# Designing a minibinder for L-2,4-diaminobutyric acid acetyltransferase

The target is L-2,4-diaminobutyric acid acetyltransferase from Salinisphaera.

Target sequence: MHDLGVLDVNSAYAYMLIGEHHAATSVVAELDGELVGFITAYILPAQPEIVFVWQVGVAEAGRGRGLATRMLFEILERDACENVRYLDTTIGPTNDPSIALFRGLARRLEADIDESELFSSEMFGDFDDEPHEPEILFRIGPFDRASVIAHDTE

Starting binder sequence: SERLRIMSLDDYLDKLVKKLLKKYGYDDFLSDDDDDDNEEDIQELKFVLLTFFFRYPPSYFSNFKEFPKEQEKVFKKSVKKIKKKKKKKQ

Predicted complex (target, then binder):
């Protein structure tokens, strides 16, 4: 639709709208000036007590340092997450590294972790001939800020 | 000793825009000109770089690699477009 005037007026304005939901609650890790990790996350607009983690990336050079866990705590410690009580993410059921990461996060936060099927294999199968794994919604919480801050002093 | 730094994506994008502008010889965006148009242009370029991160699939993955070179081409194209607009305003 060409008639979306906000998006056509100023790319800087579009950045401010999208960036406020992602760039301020997302983090990057550098090792000796090189990008070795990132997490993109945003607070759900209709449920501001929930932060949704979209992506977690760790390069080979960043492995062996607990980097993904460290980045997750960096996000939760930001002022924007002051009132966050839940962390949501979606994970494919055979993605064992991601499952282990978020189960470990729940333990560190002393929080429950709950699973529900968000996207079935059937929903993905209509896009091409290849089968797709379902996506599982993981919800970690409730947790409080004291639990987040206590872990940071380790 | 290796130095690990975790920063906001916003700070990283600001740093990356400046790095790429210098790499490709567009230092005039880094001039001492305090015009609001320069700040808007920097934010537009940050947006172009921000979109790279939404290309990766959701979930944890270990195959993360360097910033895609095709997106650097998009960045350079955006810089040239902005410079054309500035020349028309002069």
């Amino acid at each position: 639709m060409h008639d979306l005037g906000v998006l056509d007026v100023n790319s800087a304005y579009a950045y401010m709208l999208i960036g406020e939901h992602h760039a301020a609650t997302s983090v990057v890790a550098e090792l000796d000036g090189e990008l070795v990790g990132f997490i993109t996350a945003y607070i759900l607009p209709a449920q501001p007590e929930i932060v949704f983690v979209w992506q977690v990336g760790v390069a080979e050079a960043g492995r062996g340092r607990g980097l993904a866990t460290r980045m997750l705590f960096e996000i939760l410690e930001r002022d924007a997450c002051e009132n966050v009580r839940y962390l949501d993410t979606t994970i494919g059921p055979t993605n064992d590294p991601s499952i282990a990461l978020f189960r470990g996060l729940a333990r560190r936060l002393e929080a429950d972790i709950d699973e529900s099927e968000l996207f079935s294999s059937e929903m993905f199968g209509d896009f091409d001939d290849e089968p797709h794994e379902p996506e599982i919604l993981f919800r970690i919480g409730p947790f409080d800020r004291a639990s987040v801050i206590a872990h940071d002093t380790e | 000793s290796e130095r690990l730094r975790i920063m906001s994506l916003d700070d990283y994008l600001d740093k990356l825009v400046k790095k790429l502008l210098k790499k490709y010889g567009y230092d005039d965006f880094l001039s001492d000109d305090d015009d609001d148009d320069n700040e808007e242009d920097i934010q537009e370029l940050k947006f172009v770089l921000l979109t790279f991160f939404f290309r990766y699939p959701p979930s944890y993955f270990s195959n993360f690699k360097e910033f895609p070179k095709e997106q650097e081409k998009v960045f350079k194209k955006s810089v040239k477009k902005i410079k054309k607009k500035k020349k028309k305003k002069q």

All structures and binding outcomes here come from computation, not from measurement.

1. The first candidate combines Leu13→Lys in the binder's first helix with Lys46→Arg in its second. Neither original residue keeps steady contact with the target. The predicted call: far worse. The binder no longer has a reliable placement. One possibility is that a charge in place of leucine disturbs its fold, but the two changes cannot be separated. The starting design remains the parent.

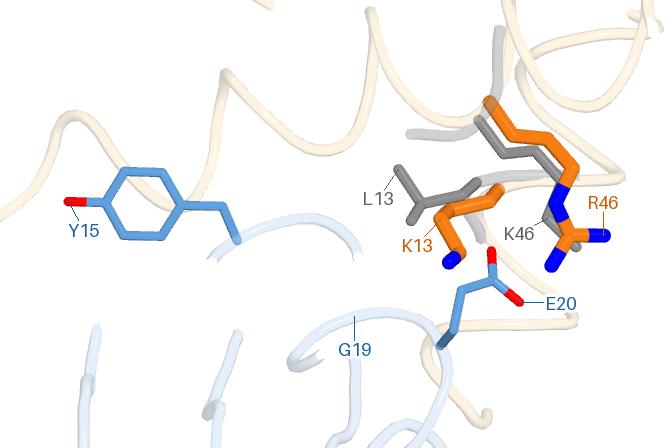
Leu13→Lys and Lys46→Arg, with old side chains in gray, new ones in orange, and target Tyr15, Gly19 and Glu20 in blue. These views use one predicted model apiece and draw its polar contacts as dashes; the text follows the consensus of the predictions, so the two can differ.

2. Phe47→Leu changes a second-helix residue resting against target Tyr15, and Pro58→Val changes a loop residue lying on target Trp54. What happens to predicted binding is that it stays put. Leu47 makes no lasting contact, and Val58 only grazes target Trp54 and Gln55, so neither original contact seems essential. The parent is kept.

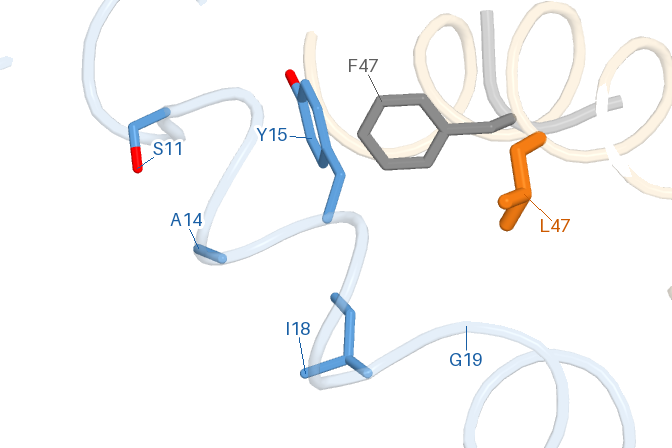
Phe47→Leu with target Ser11, Ala14, Tyr15, Ile18 and Gly19.

3. Arg3→Pro comes with Pro58→Gln. Binder Arg3 hydrogen-bonds through its backbone to target Asp32, while Pro58 meets target Trp54. This variant's predicted affinity probably stays level with the parent's. Proline, which has no backbone NH, gives up the Asp32 bonds, but the binder shifts and its Pro57 and Gln58 reach target Phe38. Gains may offset losses, and neither change is adopted.

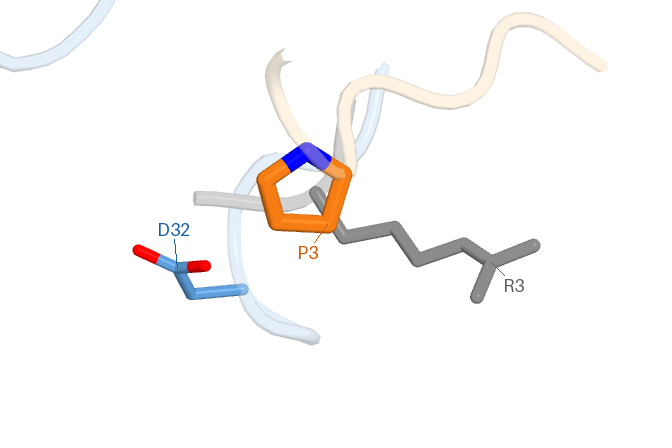
Arg3→Pro with target Asp32.

4. Pro58→Met, on its own, puts a flexible side chain where the proline ring touches target Trp54. The computed call: no real difference. Met58 brushes target Trp54, Gln55 and Thr90, and binder Phe53 loses its backbone hydrogen bond to target Gln55. With valine, glutamine and methionine all tolerated, position 58 looks undemanding. Proline stays.

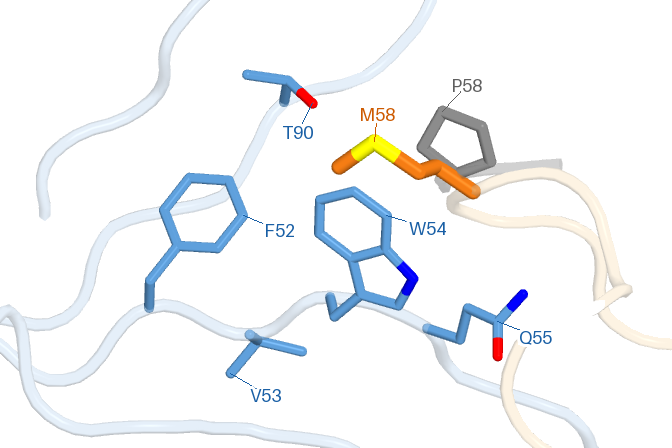
Pro58→Met with target Phe52, Val53, Trp54, Gln55 and Thr90.

5. Leu50→Tyr and Phe54→Val both fall in the second helix. Leu50 skims target Tyr15 and Gly19, while Phe54 leans on target His22 and Trp54. What happens to modelled binding is that it goes up. Tyr50 lightly touches target Ile18 and Gly19, and Val54 fits against target Thr40 and Trp54, though binder Phe53 loses its bond to target Gln55. Moving the aromatic bulk by one helical turn may suit this surface better. Both changes enter the new parent.

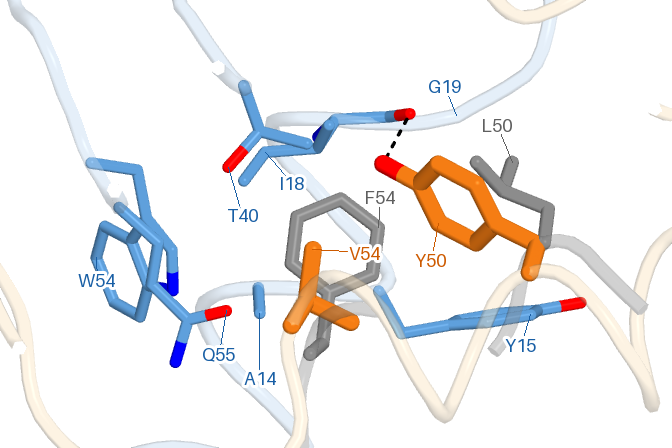
Leu50→Tyr and Phe54→Val with target residues including Ile18, Gly19, Thr40 and Trp54.

6. Phe53→Tyr adds a hydroxyl to a second-helix residue that contacts target Val28 and Phe38 and has a backbone hydrogen bond to target Thr40. The variant's computed affinity probably sinks below the parent's. Tyr53 hydrogen-bonds to Thr40 but leaves Val28 and Phe38 as the binder shifts. A polar bond seems a poor trade for that hydrophobic packing, and phenylalanine stays.

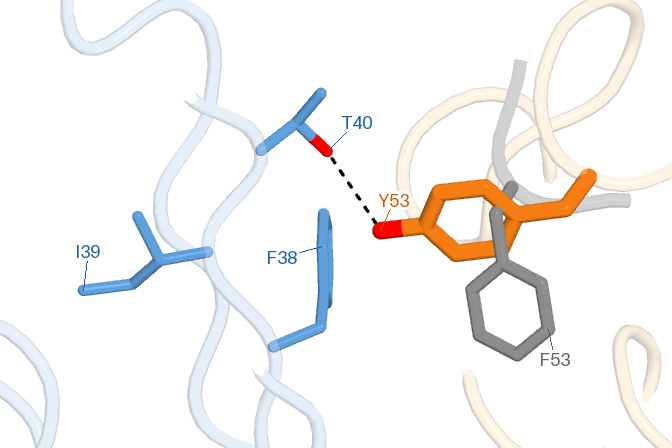
Phe53→Tyr with target Phe38, Ile39 and Thr40, the old binder laid onto the new pose.

7. Phe52→Tyr makes the same substitution next door, where the ring only grazes target Leu35, Phe38 and Gln55. The predicted call: better. Tyr52 has no steady target contact, so its own contacts do not explain the gain. The benefit may be indirect: the binder resettles, its Ile6 reaches target Leu67, and its Asp10 meets target Ala23 with a backbone hydrogen bond. This candidate becomes the parent.

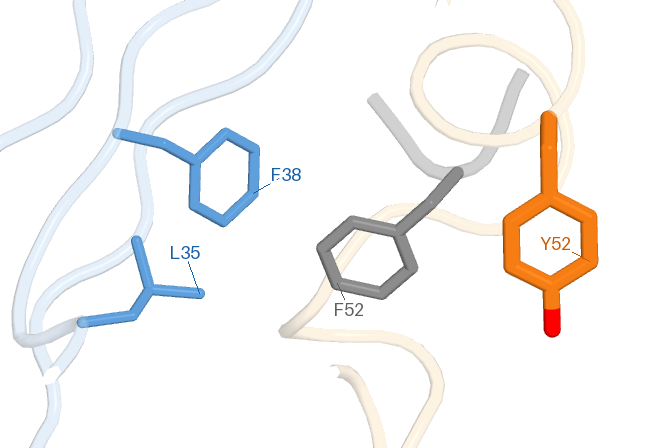
Phe52→Tyr with target Leu35 and Phe38.

8. Asp10→Ser removes a negative charge from the first-helix residue that sits against target Ala23. Predicted binding stays about where it was. Ser10 keeps the Ala23 contacts and hydrogen-bonds to target Glu20, which also forms a salt bridge with binder Lys46. Binder Val54 gains a backbone bond to target Gln55. These polar bonds may do little more than replace bonds to water. The parent is unchanged.

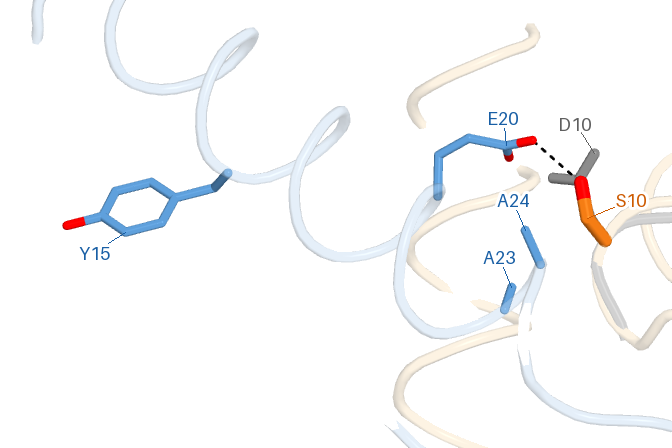
Asp10→Ser with target Tyr15, Glu20, Ala23 and Ala24.

9. Tyr12→Ile and Phe47→Val swap two rings for smaller, branched side chains. Tyr12, in the first helix, lies across target Val28 and Glu30, and Phe47 touches target Tyr15. The variant's predicted affinity probably falls far below the parent's. No dependable bound arrangement emerges. Lost aromatic packing could be responsible, as could the poor fit of beta-branched residues in helices. Both changes are dropped.

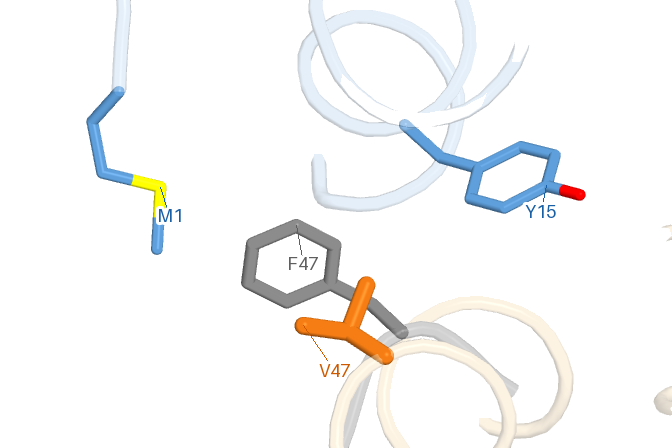
Phe47→Val with target Met1 and Tyr15, the variant laid onto the parent's pose.

10. Tyr12→Met alone replaces the ring covering target Val28 and Glu30. The modelled call: far worse. Met12 holds Val28 but not Glu30, while binder Tyr50 leaves target Ala23 and binder Phe53 leaves target Val28. Methionine suits helices, so the missing tyrosine is the likelier problem: its broad ring may both cover the target strand and brace neighboring binder residues. Tyr12 is retained.

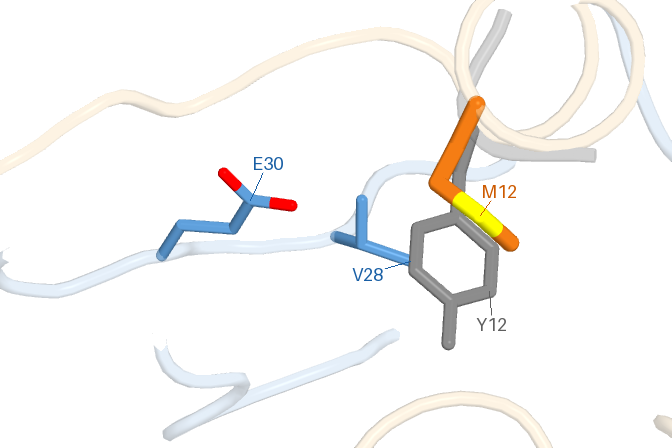
Tyr12→Met with target Val28 and Glu30.

11. Ser8→His is paired with Phe67→Leu. Ser8 ends the binder's strand, in light contact with target Ala23, Ser26, Val27 and Arg78, and Phe67, in the third helix, rests on target Leu35. What happens to computed binding is that it drops sharply. His8 hydrogen-bonds to target Ala23 and Arg78, but the binder moves and its Leu9 and Asp10 lose contacts with Ala23. Leu67 falls short of target Leu35. Either change could be to blame, and neither is kept.

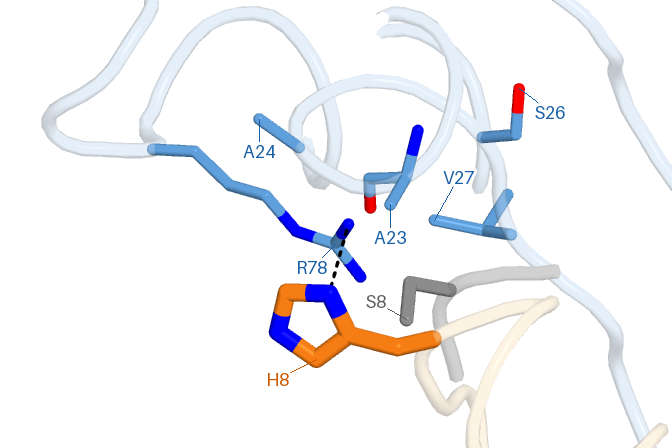
Ser8→His with target Ala23, Ala24, Ser26, Val27 and Arg78.

12. Ser8→Lys puts a long, charged side chain in that same spot near target Ala23, Ser26, Val27 and Arg78. This variant's modelled affinity probably sinks below the parent's. Lys8 makes only glancing contacts, and the binder again shifts, losing the same Ala23 contacts and the one between its Ile6 and target Leu67. The repeated pattern suggests there is little room here, and serine stays.

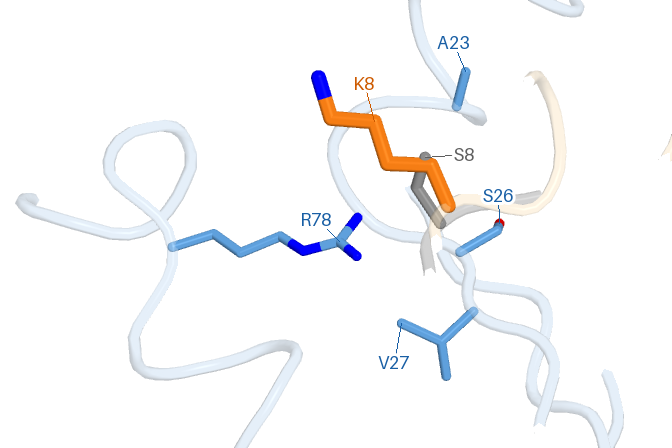
Ser8→Lys with target Ala23, Ser26, Val27 and Arg78.

13. Asp10→Ser returns, now with Glu39→Ile. Asp10 contacts target Ala23, while Glu39, in the second helix, has no regular partner on the target. The predicted call: essentially no difference. Binder Ser10 and Lys46 again engage target Glu20, but Ile39 finds nothing to hold, so its hydrophobic surface presumably goes unused. The parent carries on.

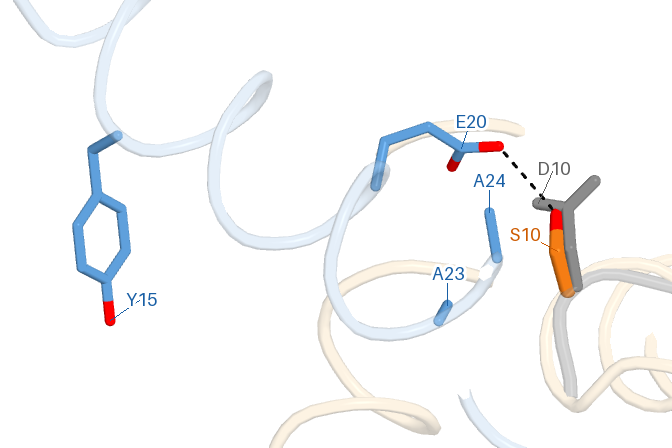
Asp10→Ser with target Tyr15, Glu20, Ala23 and Ala24.

14. Ser59→Asp and Phe64→His alter the loop after the second helix. Ser59 touches target Phe38, and Phe64 nestles among target Leu35, Val36, Phe38, Gly57, Val58 and Ala59. Predicted binding goes down steeply. Neither new residue keeps steady contact, and binder Pro57 leaves target Phe38 as the pose shifts. This largely nonpolar patch probably disfavors more polar side chains, though each change's share is unknown. Both are discarded.

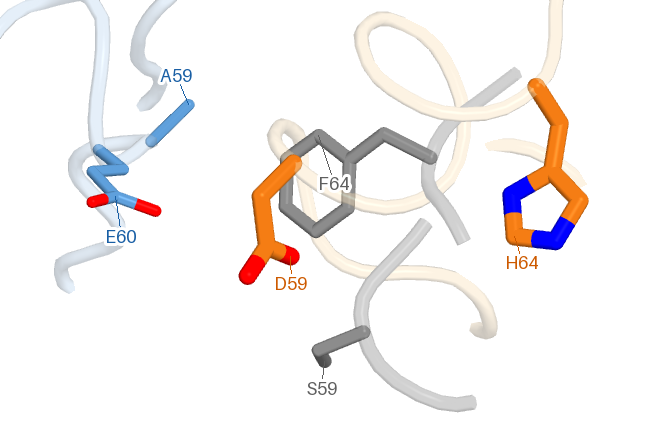
Ser59→Asp and Phe64→His with target Ala59 and Glu60, the old binder laid onto the new pose.

15. Leu4→Trp is combined with Phe53→Tyr. Leu4, on the strand, meets target Leu67, and Phe53 covers target Val28, Phe38 and Thr40. The variant's expected affinity probably lands far below the parent's. Trp4 spreads over target Leu31, Val36, Gly62, Arg65 and Leu67, while Tyr53 again bonds to target Thr40 and leaves Val28 and Phe38. Tyr53 was already unfavorable alone, so Trp4's effect is unclear, but its wider contact does not rescue the pair. Neither goes forward.

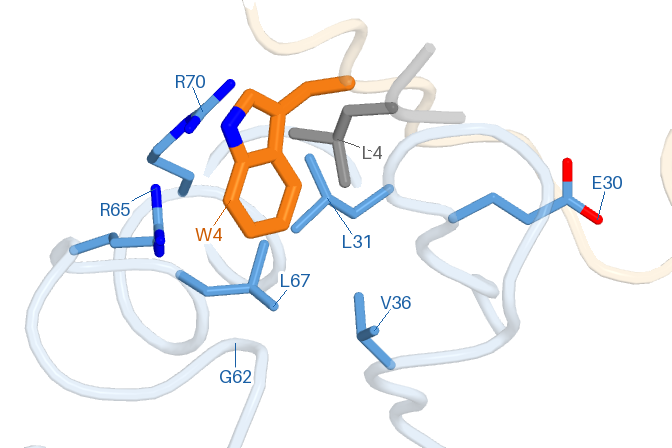
Leu4→Trp with target residues including Leu31, Val36, Gly62, Arg65 and Leu67.

16. Asp10→Ser now comes with Glu40→Phe. Asp10 sits on target Ala23, and Glu40, in the second helix, has no stable target contact. The computed call: better. Phe40 settles against target Met16, as does binder Phe47, and the bonds to target Glu20 reappear. Since Ser10 alone made no clear difference, the gain likely comes from Phe40 covering the nonpolar methionine, perhaps helped by the serine. Both changes pass into the parent.

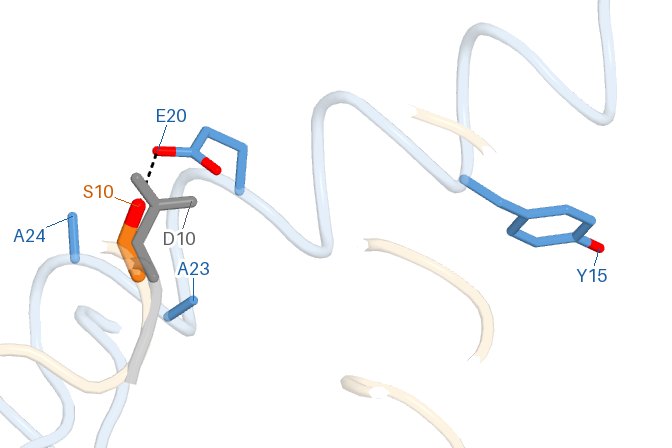
Asp10→Ser with target Tyr15, Glu20, Ala23 and Ala24.

17. Tyr50→Leu restores the starting residue at a position where tyrosine now lies along target Gly19, His22 and Ala23 and hydrogen-bonds to His22. What happens to predicted binding is that it falls a long way. Leu50 reaches only Gly19, the binder shifts, and its Leu9 and Ser10 lose their backbone bonds to target Ala23. The bond from Ser10 to target Glu20 goes too. Tyrosine's ring and hydroxyl appear to anchor this region, so it stays.

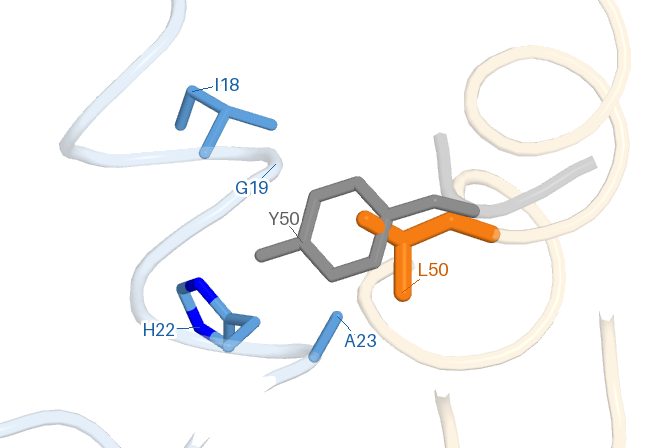
Tyr50→Leu with target Ile18, Gly19, His22 and Ala23.

The best design overall is candidate 16, which carries Asp10→Ser, Glu40→Phe, Leu50→Tyr, Phe52→Tyr and Phe54→Val. It is predicted to bind far better than the starting design, with a confidently modelled interface.

Final binder sequence: SERLRIMSLSDYLDKLVKKLLKKYGYDDFLSDDDDDDNEFDIQELKFVLYTYFVRYPPSYFSNFKEFPKEQEKVFKKSVKKIKKKKKKKQ

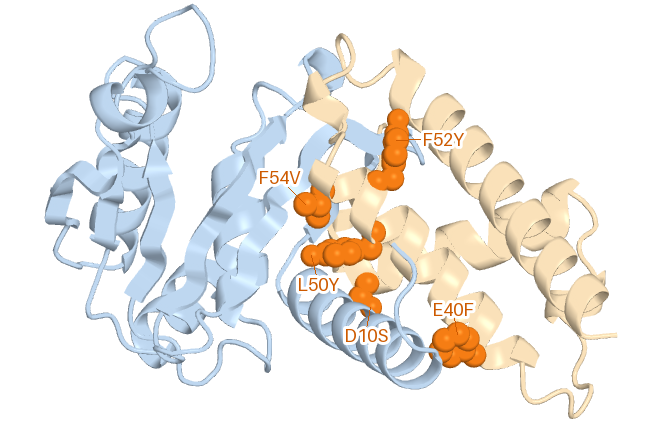
The final complex, with the target in pale blue, the binder in pale orange, and side chains that differ from the start as orange spheres.

The predictions favor a binder whose strand pairs, backbone to backbone, with target Val28 and Glu30, while hydrophobic Leu4 and Ile6 reach toward target Leu67. Aromatic binder residues appear to carry much of the rest: Tyr12 over target Val28 and Glu30, Phe40 on target Met16, Tyr50 against target His22 and Ala23, and Phe53 on target Val28 and Phe38. Binder Phe64 probably belongs with them, filling the nonpolar patch around target Leu35 and Phe38, although it was changed only in a pair. The predictions also favor a small residue at binder position 8 and tyrosine at 52, both apparently through the way the binder sits, and they accommodate a compact valine at 54.

They disfavor bulk at binder position 8, a hydroxyl on the ring at 53, aliphatic replacements at 12 or 50, a more polar loop at 59 and 64 together, and the pairing of Lys13 with Arg46. Positions 3, 39 and 58 look tolerant in the settings tried. Extra hydrogen bonds alone bring little predicted benefit, and the favored designs preserve both their hydrophobic packing and their backbone hold on target Ala23.